Nanobody substitutions at the interface with YafP

The starting design is a 115-residue nanobody modelled against the putative N-acetyltransferase YafP from Planctomycetota. It sits across a helix near the target's N terminus and reaches the loops on either side.

Target sequence: MTLLLRKALPDEAEALWLLFYNTIHNVNRRDYSAEQTAAWAPAEMDPAAWRRRIAGMDPYVCLDSAAANGSSGQSPAIVGYAGMTATENAGYIDHFYVHHQWQGQGVGKLLYQQLEADAVRLQLSELTSDVSITARPFFESRGFQVVTPQQVERAGVILANFRMKKRLPADR

Starting design: EVQLVESGGGLVQAGESLRLSCAASGSDQEFGYMGWYRQPPGKQREGVAAIILGKRPNYAESVKGRFAISKANAKNTVYLQMNSLRPEDTAVYYCKVLDDLHQYWGQGTQVTVSS

Backbone model:
Amino acid sequence: MTLLLRKALPDEAEALWLLFYNTIHNVNRRDYSAEQTAAWAPAEMDPAAWRRRIAGMDPYVCLDSAAANGSSGQSPAIVGYAGMTATENAGYIDHFYVHHQWQGQGVGKLLYQQLEADAVRLQLSELTSDVSITARPFFESRGFQVVTPQQVERAGVILANFRMKKRLPADR
Amino acid sequence: EVQLVESGGGLVQAGESLRLSCAASGSDQEFGYMGWYRQPPGKQREGVAAIILGKRPNYAESVKGRFAISKANAKNTVYLQMNSLRPEDTAVYYCKVLDDLHQYWGQGTQVTVSS
């Protein structure tokens, strides 16, 4: 397994959507009902809206170069992605997803390390995110704390998540 | 090994129709995405139409009502019916399919629409 990071390419948006969809329905299903995961990641999606959302967060993708099957015209295997947008002094982590078959293999750690490095380079004072029940232990292990438990409505269905925050070193 | 075979391109007059096809061979797995991109002369490649998770087709705004994408059951073949063609539809059209991990691109087929 050889993991590499780079920025997503524009024509990878559909691959990221399938990863997002499959992670929610295979991993987040652990803490959310089928009705909740269907509301969160519906099988019907608007590709143009999704492409705009991906372009707006400009995410990193994590590639596993050892997962290639040798097919002509094949792109590298995308096993995770994560994006952050910055304001004056805070970074917001919008998406953070690891392929459901690559869980617990260092993909999340690598993606997070890159986002934190970017935040330090941009001299941001904090990171924030709206974090699922499933992802909360990972974010806590990275030094995030819950600020606000939240209830989010999607298509008439209520999903719990958590506004979480991490303060960054002021002069590092 | 997944291989994509595209066909159906050519030169046509504005207002005419073409049908593209793309057959995916070398896998018995279902593809979660089957669709078409196009690259107009001097421009970036752009999405045209797709079938995602076997659901209702999705279309770029510029082709809605004129193009129709369909899938042949059990054959991993996707078609693009292009009606009422315009000169701005001139492009190389690429088939794209996704399995769980990988993206696969066809070699491209030229569509040229003269005024």
């Amino acid at each position: 397994m050889t993991l590499l990071l780079r920025k997503a390419l524009p024509d990878e948006a559909e691959a990221l959507w399938l990863l997002f969809y499959n992670t929610i329905h295979n991993v987040n299903r652990r803490d959310y009902s089928a009705e909740q995961t269907a509301a969160w990641a519906p099988a019907e999606m608007d590709p143009a809206a999704w492409r705009r959302r991906i372009a707006g967060m400009d995410p990193y993708v994590c590639l596993d170069s050892a997962a290639a099957n040798g097919s002509s015209g094949q792109s590298p295997a995308i096993v995770g992605y994560a994006g952050m947008t910055a304001t004056e002094n805070a970074g917001y982590i919008d998406h953070f997803y690891v392929h459901h078959q690559w869980q617990g293999q260092g993909v999340g750690k690598l993606l997070y390390q890159q986002l934190e490095a970017d935040a330090v380079r941009l001299q941001l004072s904090e990171l924030t995110s709206d974090v699922s029940i499933t992802a909360r232990p990972f974010f806590e292990s990275r030094g995030f704390q819950v600020v606000t438990p939240q209830q989010v409505e999607r298509a008439g269905v209520i999903l719990a998540n958590f506004r979480m925050k991490k303060r960054l070193p002021a002069d590092r | 090994e997944v291989q994509l075979v595209e066909s159906g391109g050519g030169l046509v007059q504005a207002g005419e129709s073409l049908r593209l096809s793309c057959a995916a061979s070398g896998s018995d797995q279902e593809f979660g995405y089957m669709g078409w991109y196009r690259q107009p002369p001097g421009k970036q490649r752009e999405g045209v139409a797709a079938i995602i998770l076997g659901k209702r087709p999705n279309y770029a705004e510029s082709v809605k009502g004129r193009f129709a994408i369909s899938k042949a059951n059990a054959k991993n073949t996707v078609y693009l019916q292009m009606n009422s063609l315009r000169p701005e539809d001139t492009a190389v059209y690429y088939c794209k399919v996704l399995d769980d991990l990988h993206q696969y691109w066809g070699q491209g087929t030229q569509v040229t629409v003269s005024s």

Numbering is sequential along each chain and follows no antibody scheme. The binder's CDR2 meets target Trp17, Leu18, Tyr21 and the stretch from Ala43 to Pro47. CDR3 runs from target Glu14 and Ala15 to His99, Trp102 and the segment around Ser75, while framework Arg45 forms a salt bridge with target Asp11. All structures and effects on binding are computed, not measured.

Round 1 tests Q103L in CDR3, where Gln103 rests against target Glu12, Ala15 and Ser75 and shares a backbone hydrogen bond with Ser75. Adding Q103L is predicted to make binding much weaker. The variant has no reliable pose, so the cause is uncertain, but leucine may suit this partly polar site poorly.

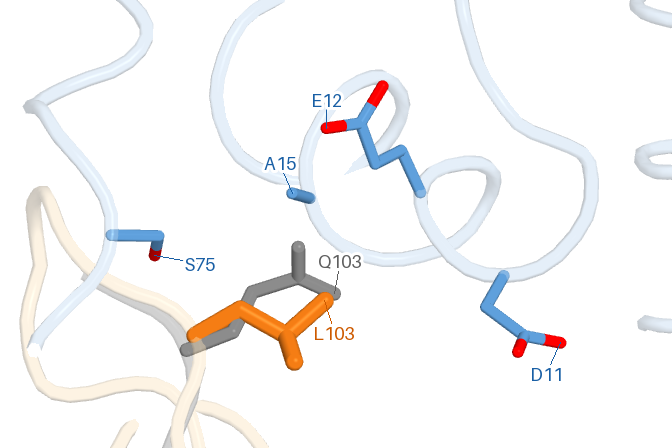
Q103L beside target Asp11, Glu12, Ala15 and Ser75, with the old side chain gray, the new one orange and target residues blue. Here and below, any dashes link polar atoms that lie close in one sampled model; the text counts only contacts that most of the models share.

Round 2 tests L53Y+R56A in CDR2. Leu53 touches target Trp17, Leu18, Tyr21 and Ala43, and Arg56 forms a salt bridge with target Glu44. The variant's modelled engagement likely fades sharply. Tyr53 hydrogen-bonds to target Asn22 but leaves Trp17 and Ala43, while Ala56 scarcely reaches Glu44. Either the reduced packing or the missing charge pair could be responsible.

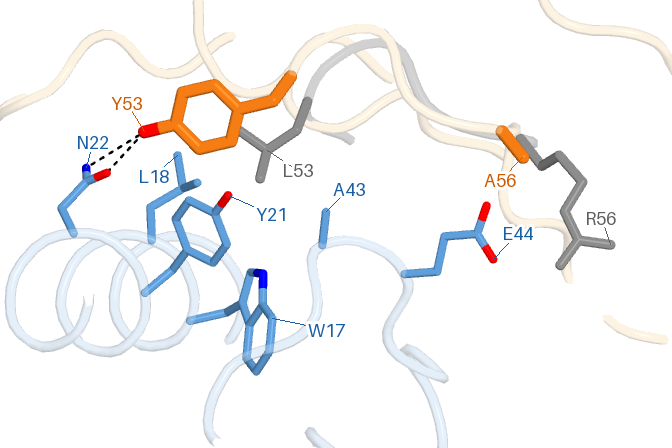
L53Y+R56A with target Trp17, Leu18, Tyr21, Asn22, Ala43 and Glu44.

Round 3 makes L101I+Y104G in CDR3. Leu101 lies against target Ala77, His99 and Trp102, while Tyr104 contacts target Ser71 and Gln74 and hydrogen-bonds to Asn69. Per the model, the pair probably lowers affinity greatly. No dependable pose emerges. Branching near the backbone and a flexible glycine could each unsettle the loop.

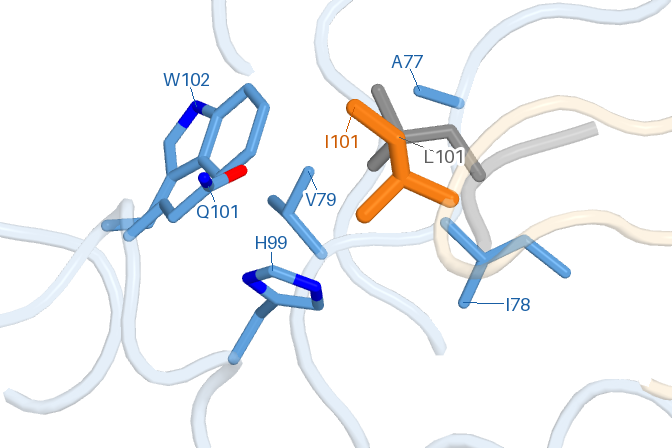
L101I with target Ala77, Ile78, His99 and Trp102.

Round 4 tests Q103W, replacing the binder glutamine beside target Glu12, Ala15 and Ser75. Against the current lead, still the starting design, the computed outcome is strongly negative for binding. The variant cannot be placed with confidence, perhaps because the indole is too bulky here.

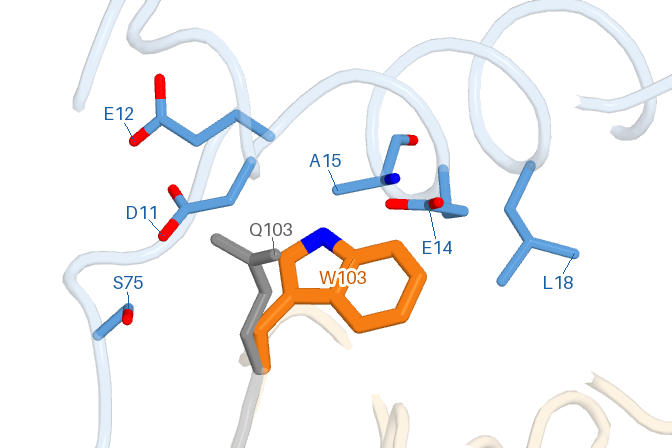
Q103W laid onto the earlier design's pose, with target Asp11, Glu12, Ala15 and Ser75.

Round 5 puts a smaller aromatic ring at the same site with Q103F. This substitution is expected to make binding far weaker, and the pose is again unresolved. Leucine, tryptophan and phenylalanine differ in size but are all largely hydrophobic, suggesting that glutamine's slender shape or polar amide matters.

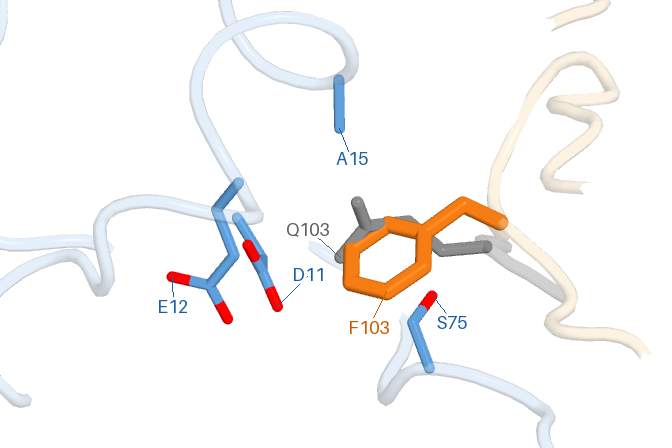
Q103F with target Asp11, Glu12, Ala15 and Ser75.

Round 6 tests H102L. Binder His102 hydrogen-bonds to target Gln74 and the Ala67 backbone, and leans on Gln74 and Ala77. The variant's predicted engagement likely falls steeply, with no reliable pose. A leucine side chain cannot form hydrogen bonds, which may explain the loss.

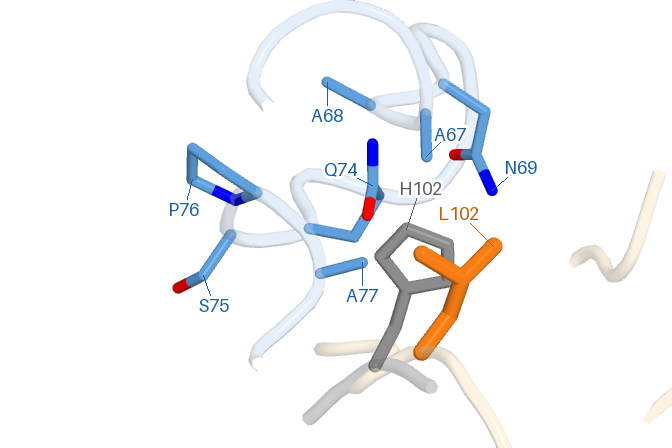
H102L with target Ala67, Asn69, Gln74 and Ala77.

Round 7 tests H102Q, replacing the same histidine between target Ala67, Gln74 and Ala77. Per the model, it probably lowers affinity greatly, and placement is again uncertain. Since glutamine can form hydrogen bonds, polarity alone seems insufficient, and the geometry of the imidazole ring may be what counts.

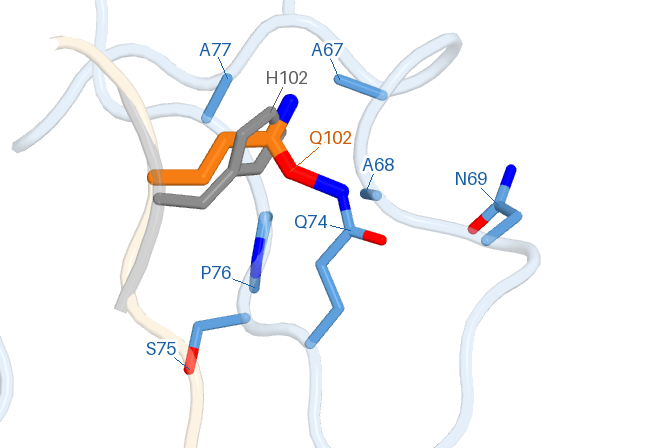
H102Q with target Ala67, Asn69, Gln74 and Ala77.

Round 8 tests L101P, at the CDR3 leucine touching target Ala77, His99 and Trp102. The computed outcome is positive for binding, and the variant becomes the current lead. Pro101 keeps the Ala77 and Trp102 contacts, gives up His99 and gains a backbone hydrogen bond with target Ile78. Binder Val2 and Tyr104 lose contact with target Ser71. Proline restricts the backbone and may hold its own carbonyl in position to accept the new bond.

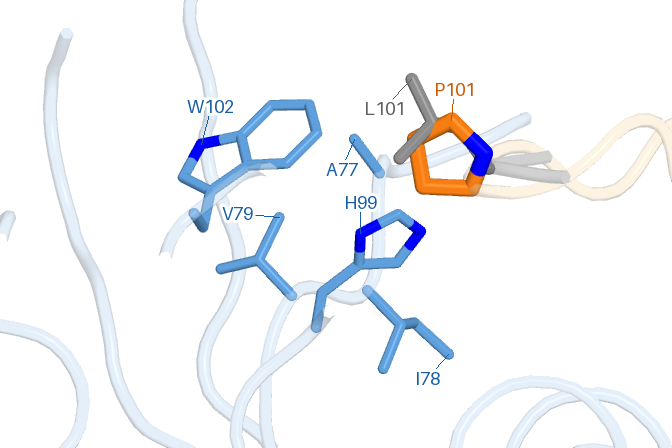
L101P with target Ala77, Ile78, His99 and Trp102.

Round 9 makes L98E in CDR3, where Leu98 covers target Glu14, Ala15 and Leu18. Adding L98E is predicted to make binding weaker. Glu98 keeps these neighbours and hydrogen-bonds to the Ala15 backbone, and the binder regains its contacts with target Ser71. However, the new carboxylate lies close to Glu14, and repulsion probably outweighs the gains.

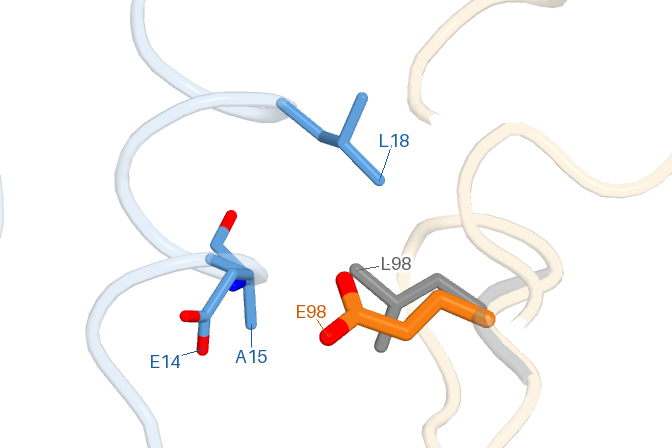
L98E with target Glu14, Ala15 and Leu18.

Round 10 tests L53I+D100G. In the current lead, Leu53 touches target Tyr21 and Ala43, and CDR3 Asp100 contacts and hydrogen-bonds to target His99. The variant's modelled engagement likely fades sharply. Neither new residue holds a stable contact, and binder Lys96 and Leu98 lose their interactions with target Glu14, although binder Tyr37 gains a bond to the target's Asp11 backbone. Losing anchors in both loops may loosen the interface more widely.

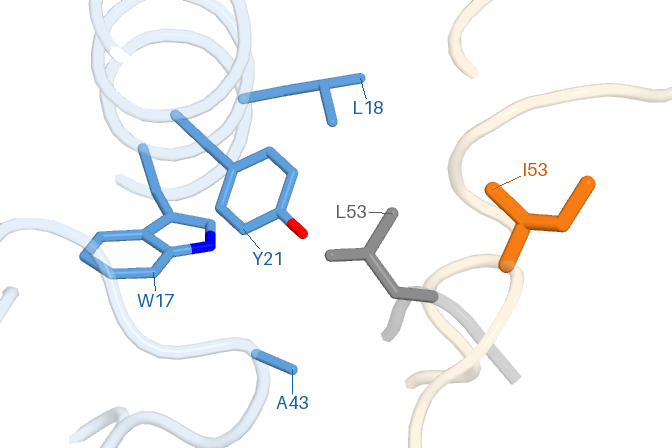
L53I with target Trp17, Leu18, Tyr21 and Ala43.

Round 11 tests Y104F, at a binder tyrosine that now only grazes target Ser75. Per the model, it probably does not alter affinity, and the current lead stays. Phe104 rests on target Gln74, and the hydroxyl appears dispensable in this background.

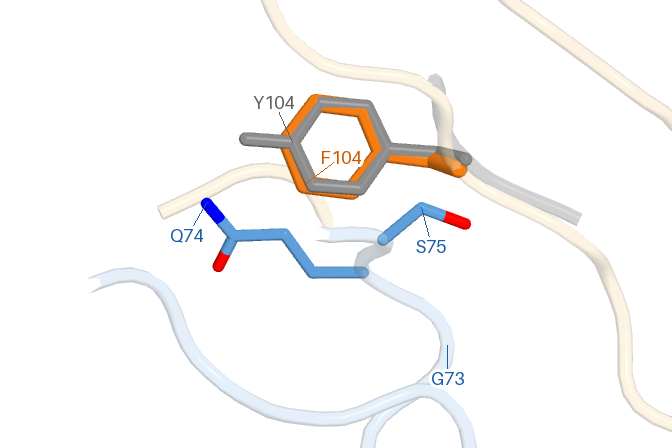
Y104F with target Gly73, Gln74 and Ser75.

Round 12 makes Y33F+L53P. CDR1 Tyr33 lies against target Glu14, and binder Leu53 against target Tyr21 and Ala43. Relative to the current lead, the computed outcome is strongly negative for binding. Phe33 still meets Glu14 and binder Lys55 picks up target Met45, but Pro53 has no lasting contact. Lost packing at position 53 is a plausible cause, though the two substitutions are not separated.

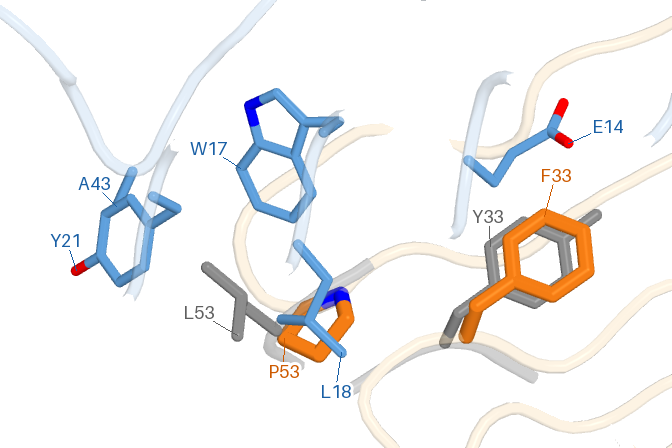
Y33F+L53P with target Glu14, Trp17, Leu18, Tyr21 and Ala43.

Round 13 tests N58H+L98I. CDR2 Asn58 touches target Pro47, and binder Leu98 covers target Glu14, Ala15 and Leu18. Adding the pair is predicted to make binding tighter, and both join L101P in the current lead. His58 retains Pro47 and adds a hydrogen bond to the target's Met45 backbone, Ile98 keeps leucine's partners, and binder Arg56 now packs against target Glu44. The gain could come from the added CDR2 contacts, a better fit of isoleucine on the helix, or both.

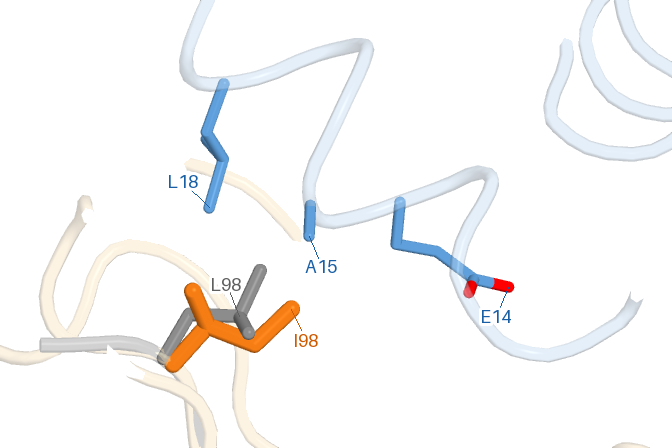
L98I with target Glu14, Ala15 and Leu18.

Round 14 tests G32I in CDR1, where Gly32 only brushes target Leu18. The variant's predicted engagement likely drops steeply. Ile32 settles on Leu18, but binder Leu53 and Asp100 lose that contact. Binder Ile52 leaves target Pro47 and, with Leu53, meets target Trp17. The added side chain seems to displace neighbours that already cover this surface.

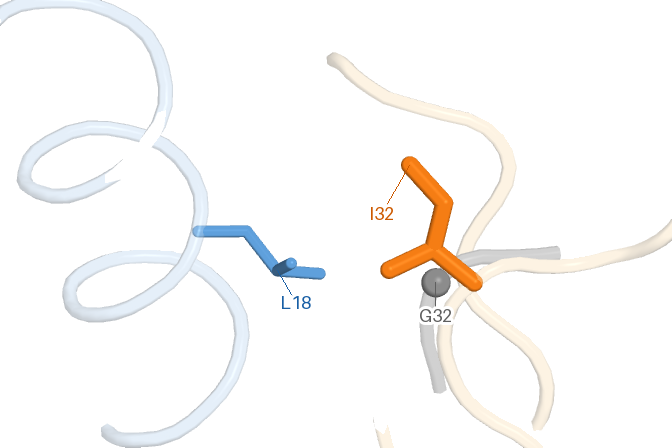
G32I with target Leu18.

Round 15 makes Y33F+P101L. Binder Tyr33 touches target Glu14, while Pro101 contacts target Ala77 and Trp102 and bonds to the Ile78 backbone. Per the model, the pair probably lowers affinity. Phe33 keeps its contact. Leu101 regains target His99 and binder Tyr104 bonds to target Asn69, but the Ile78 bond disappears. This agrees with the benefit of proline in round 8, although Y33F may contribute.

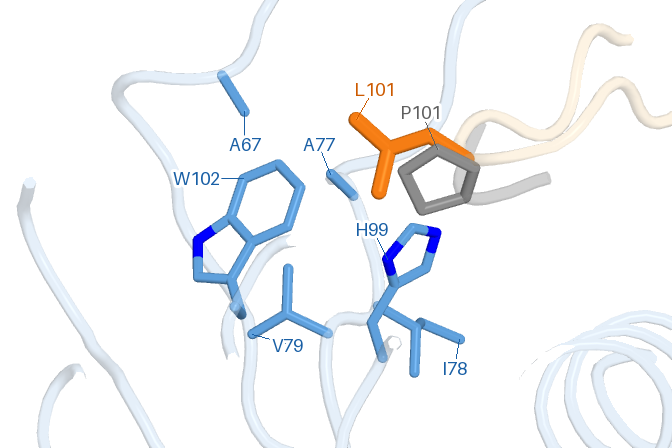
P101L with target Ala77, Ile78, His99 and Trp102.

Round 16 tests G32F+Y33F, changing the CDR1 glycine near target Leu18 and the tyrosine on target Glu14. The computed outcome is strongly negative for binding. Phe32 reaches target Glu14, Trp17 and Leu18, and Phe33 stays on Glu14, but binder Leu53 loses target Leu18, Tyr21 and Ala43. As with isoleucine, bulk at position 32 appears to disturb Leu53, though the effect of Y33F is again not isolated.

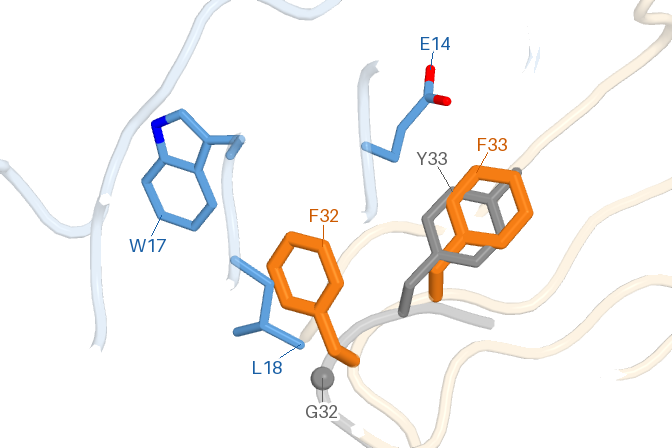
G32F+Y33F with target Glu14, Trp17 and Leu18.

Round 17 tests K55R in CDR2, where Lys55 lies along target Ala43 and Glu44. Adding K55R is expected to leave binding about the same, and it is not carried forward. Arg55 makes the same contacts, suggesting that either long, positive side chain suits this acidic spot.

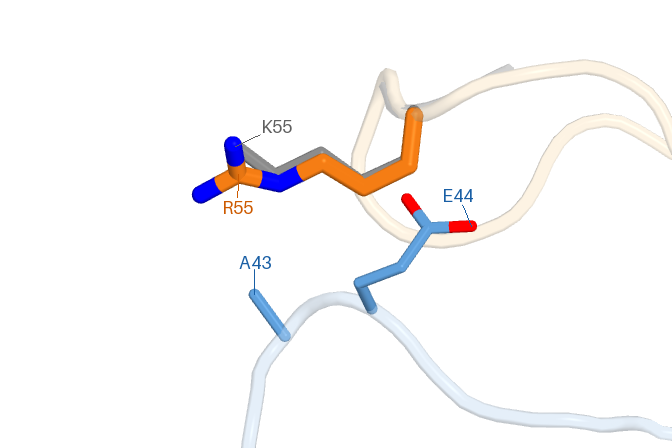
K55R with target Ala43 and Glu44.

Round 18 tests D100Y. Binder Asp100 touches target Leu18 and hydrogen-bonds to Asn22 and His99. The variant's modelled engagement likely fades. Tyr100 spreads over target Leu18, Leu19, Asn22 and His99 but makes neither hydrogen bond, so broader packing apparently does not replace the polar interactions.

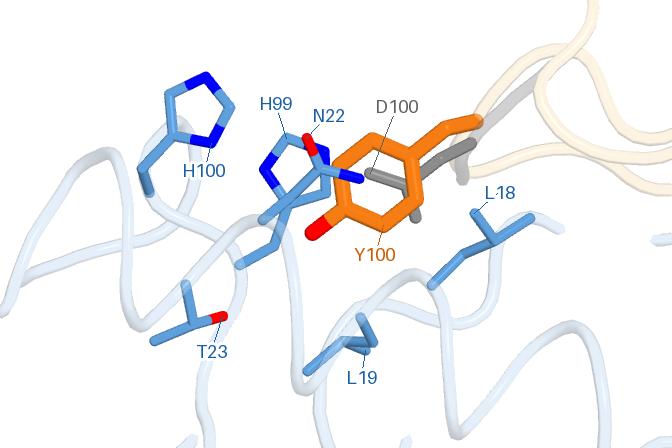
D100Y with target Leu18, Leu19, Asn22 and His99.

The best design overall carries N58H+L98I+P101, the proline coming from L101P in round 8. It has a confidently modelled interface and is predicted to bind far better than the starting design.

Final design: EVQLVESGGGLVQAGESLRLSCAASGSDQEFGYMGWYRQPPGKQREGVAAIILGKRPHYAESVKGRFAISKANAKNTVYLQMNSLRPEDTAVYYCKVIDDPHQYWGQGTQVTVSS

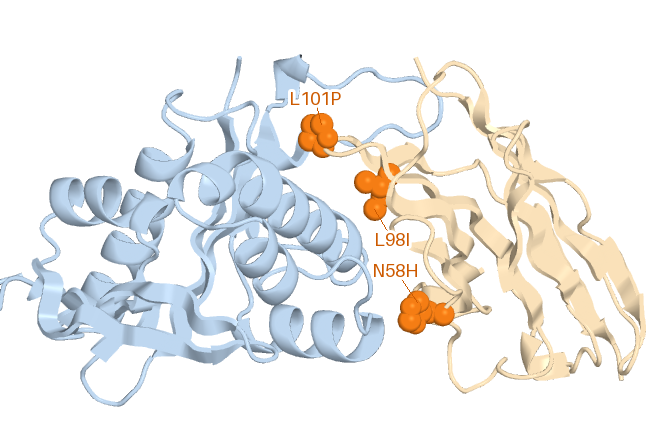
The whole final complex, with the target pale blue, the binder pale orange and the side chains changed by N58H+L98I+L101P as orange spheres.

Against this target, the predictions favor a CDR3 that pairs its backbone with target Ser75 and Ile78, using proline at binder position 101, histidine at 102 and glutamine at 103. On the target helix, they favor an aliphatic residue at binder position 98, leucine at 53 and an aspartate at 100 that bridges target Asn22 and His99. Histidine at 58 is favored together with isoleucine at 98. Positive side chains at binder positions 45, 55 and 56 face target Asp11 and Glu44, though position 45 is untested and 56 is changed only in a pair. Arginine at 55 and phenylalanine at 104 are tolerated. The predictions argue against bulk at 32, negative charge beside target Glu14, hydrophobic replacements at 100, 102 or 103, and new contacts that come at the expense of binder Leu53's packing.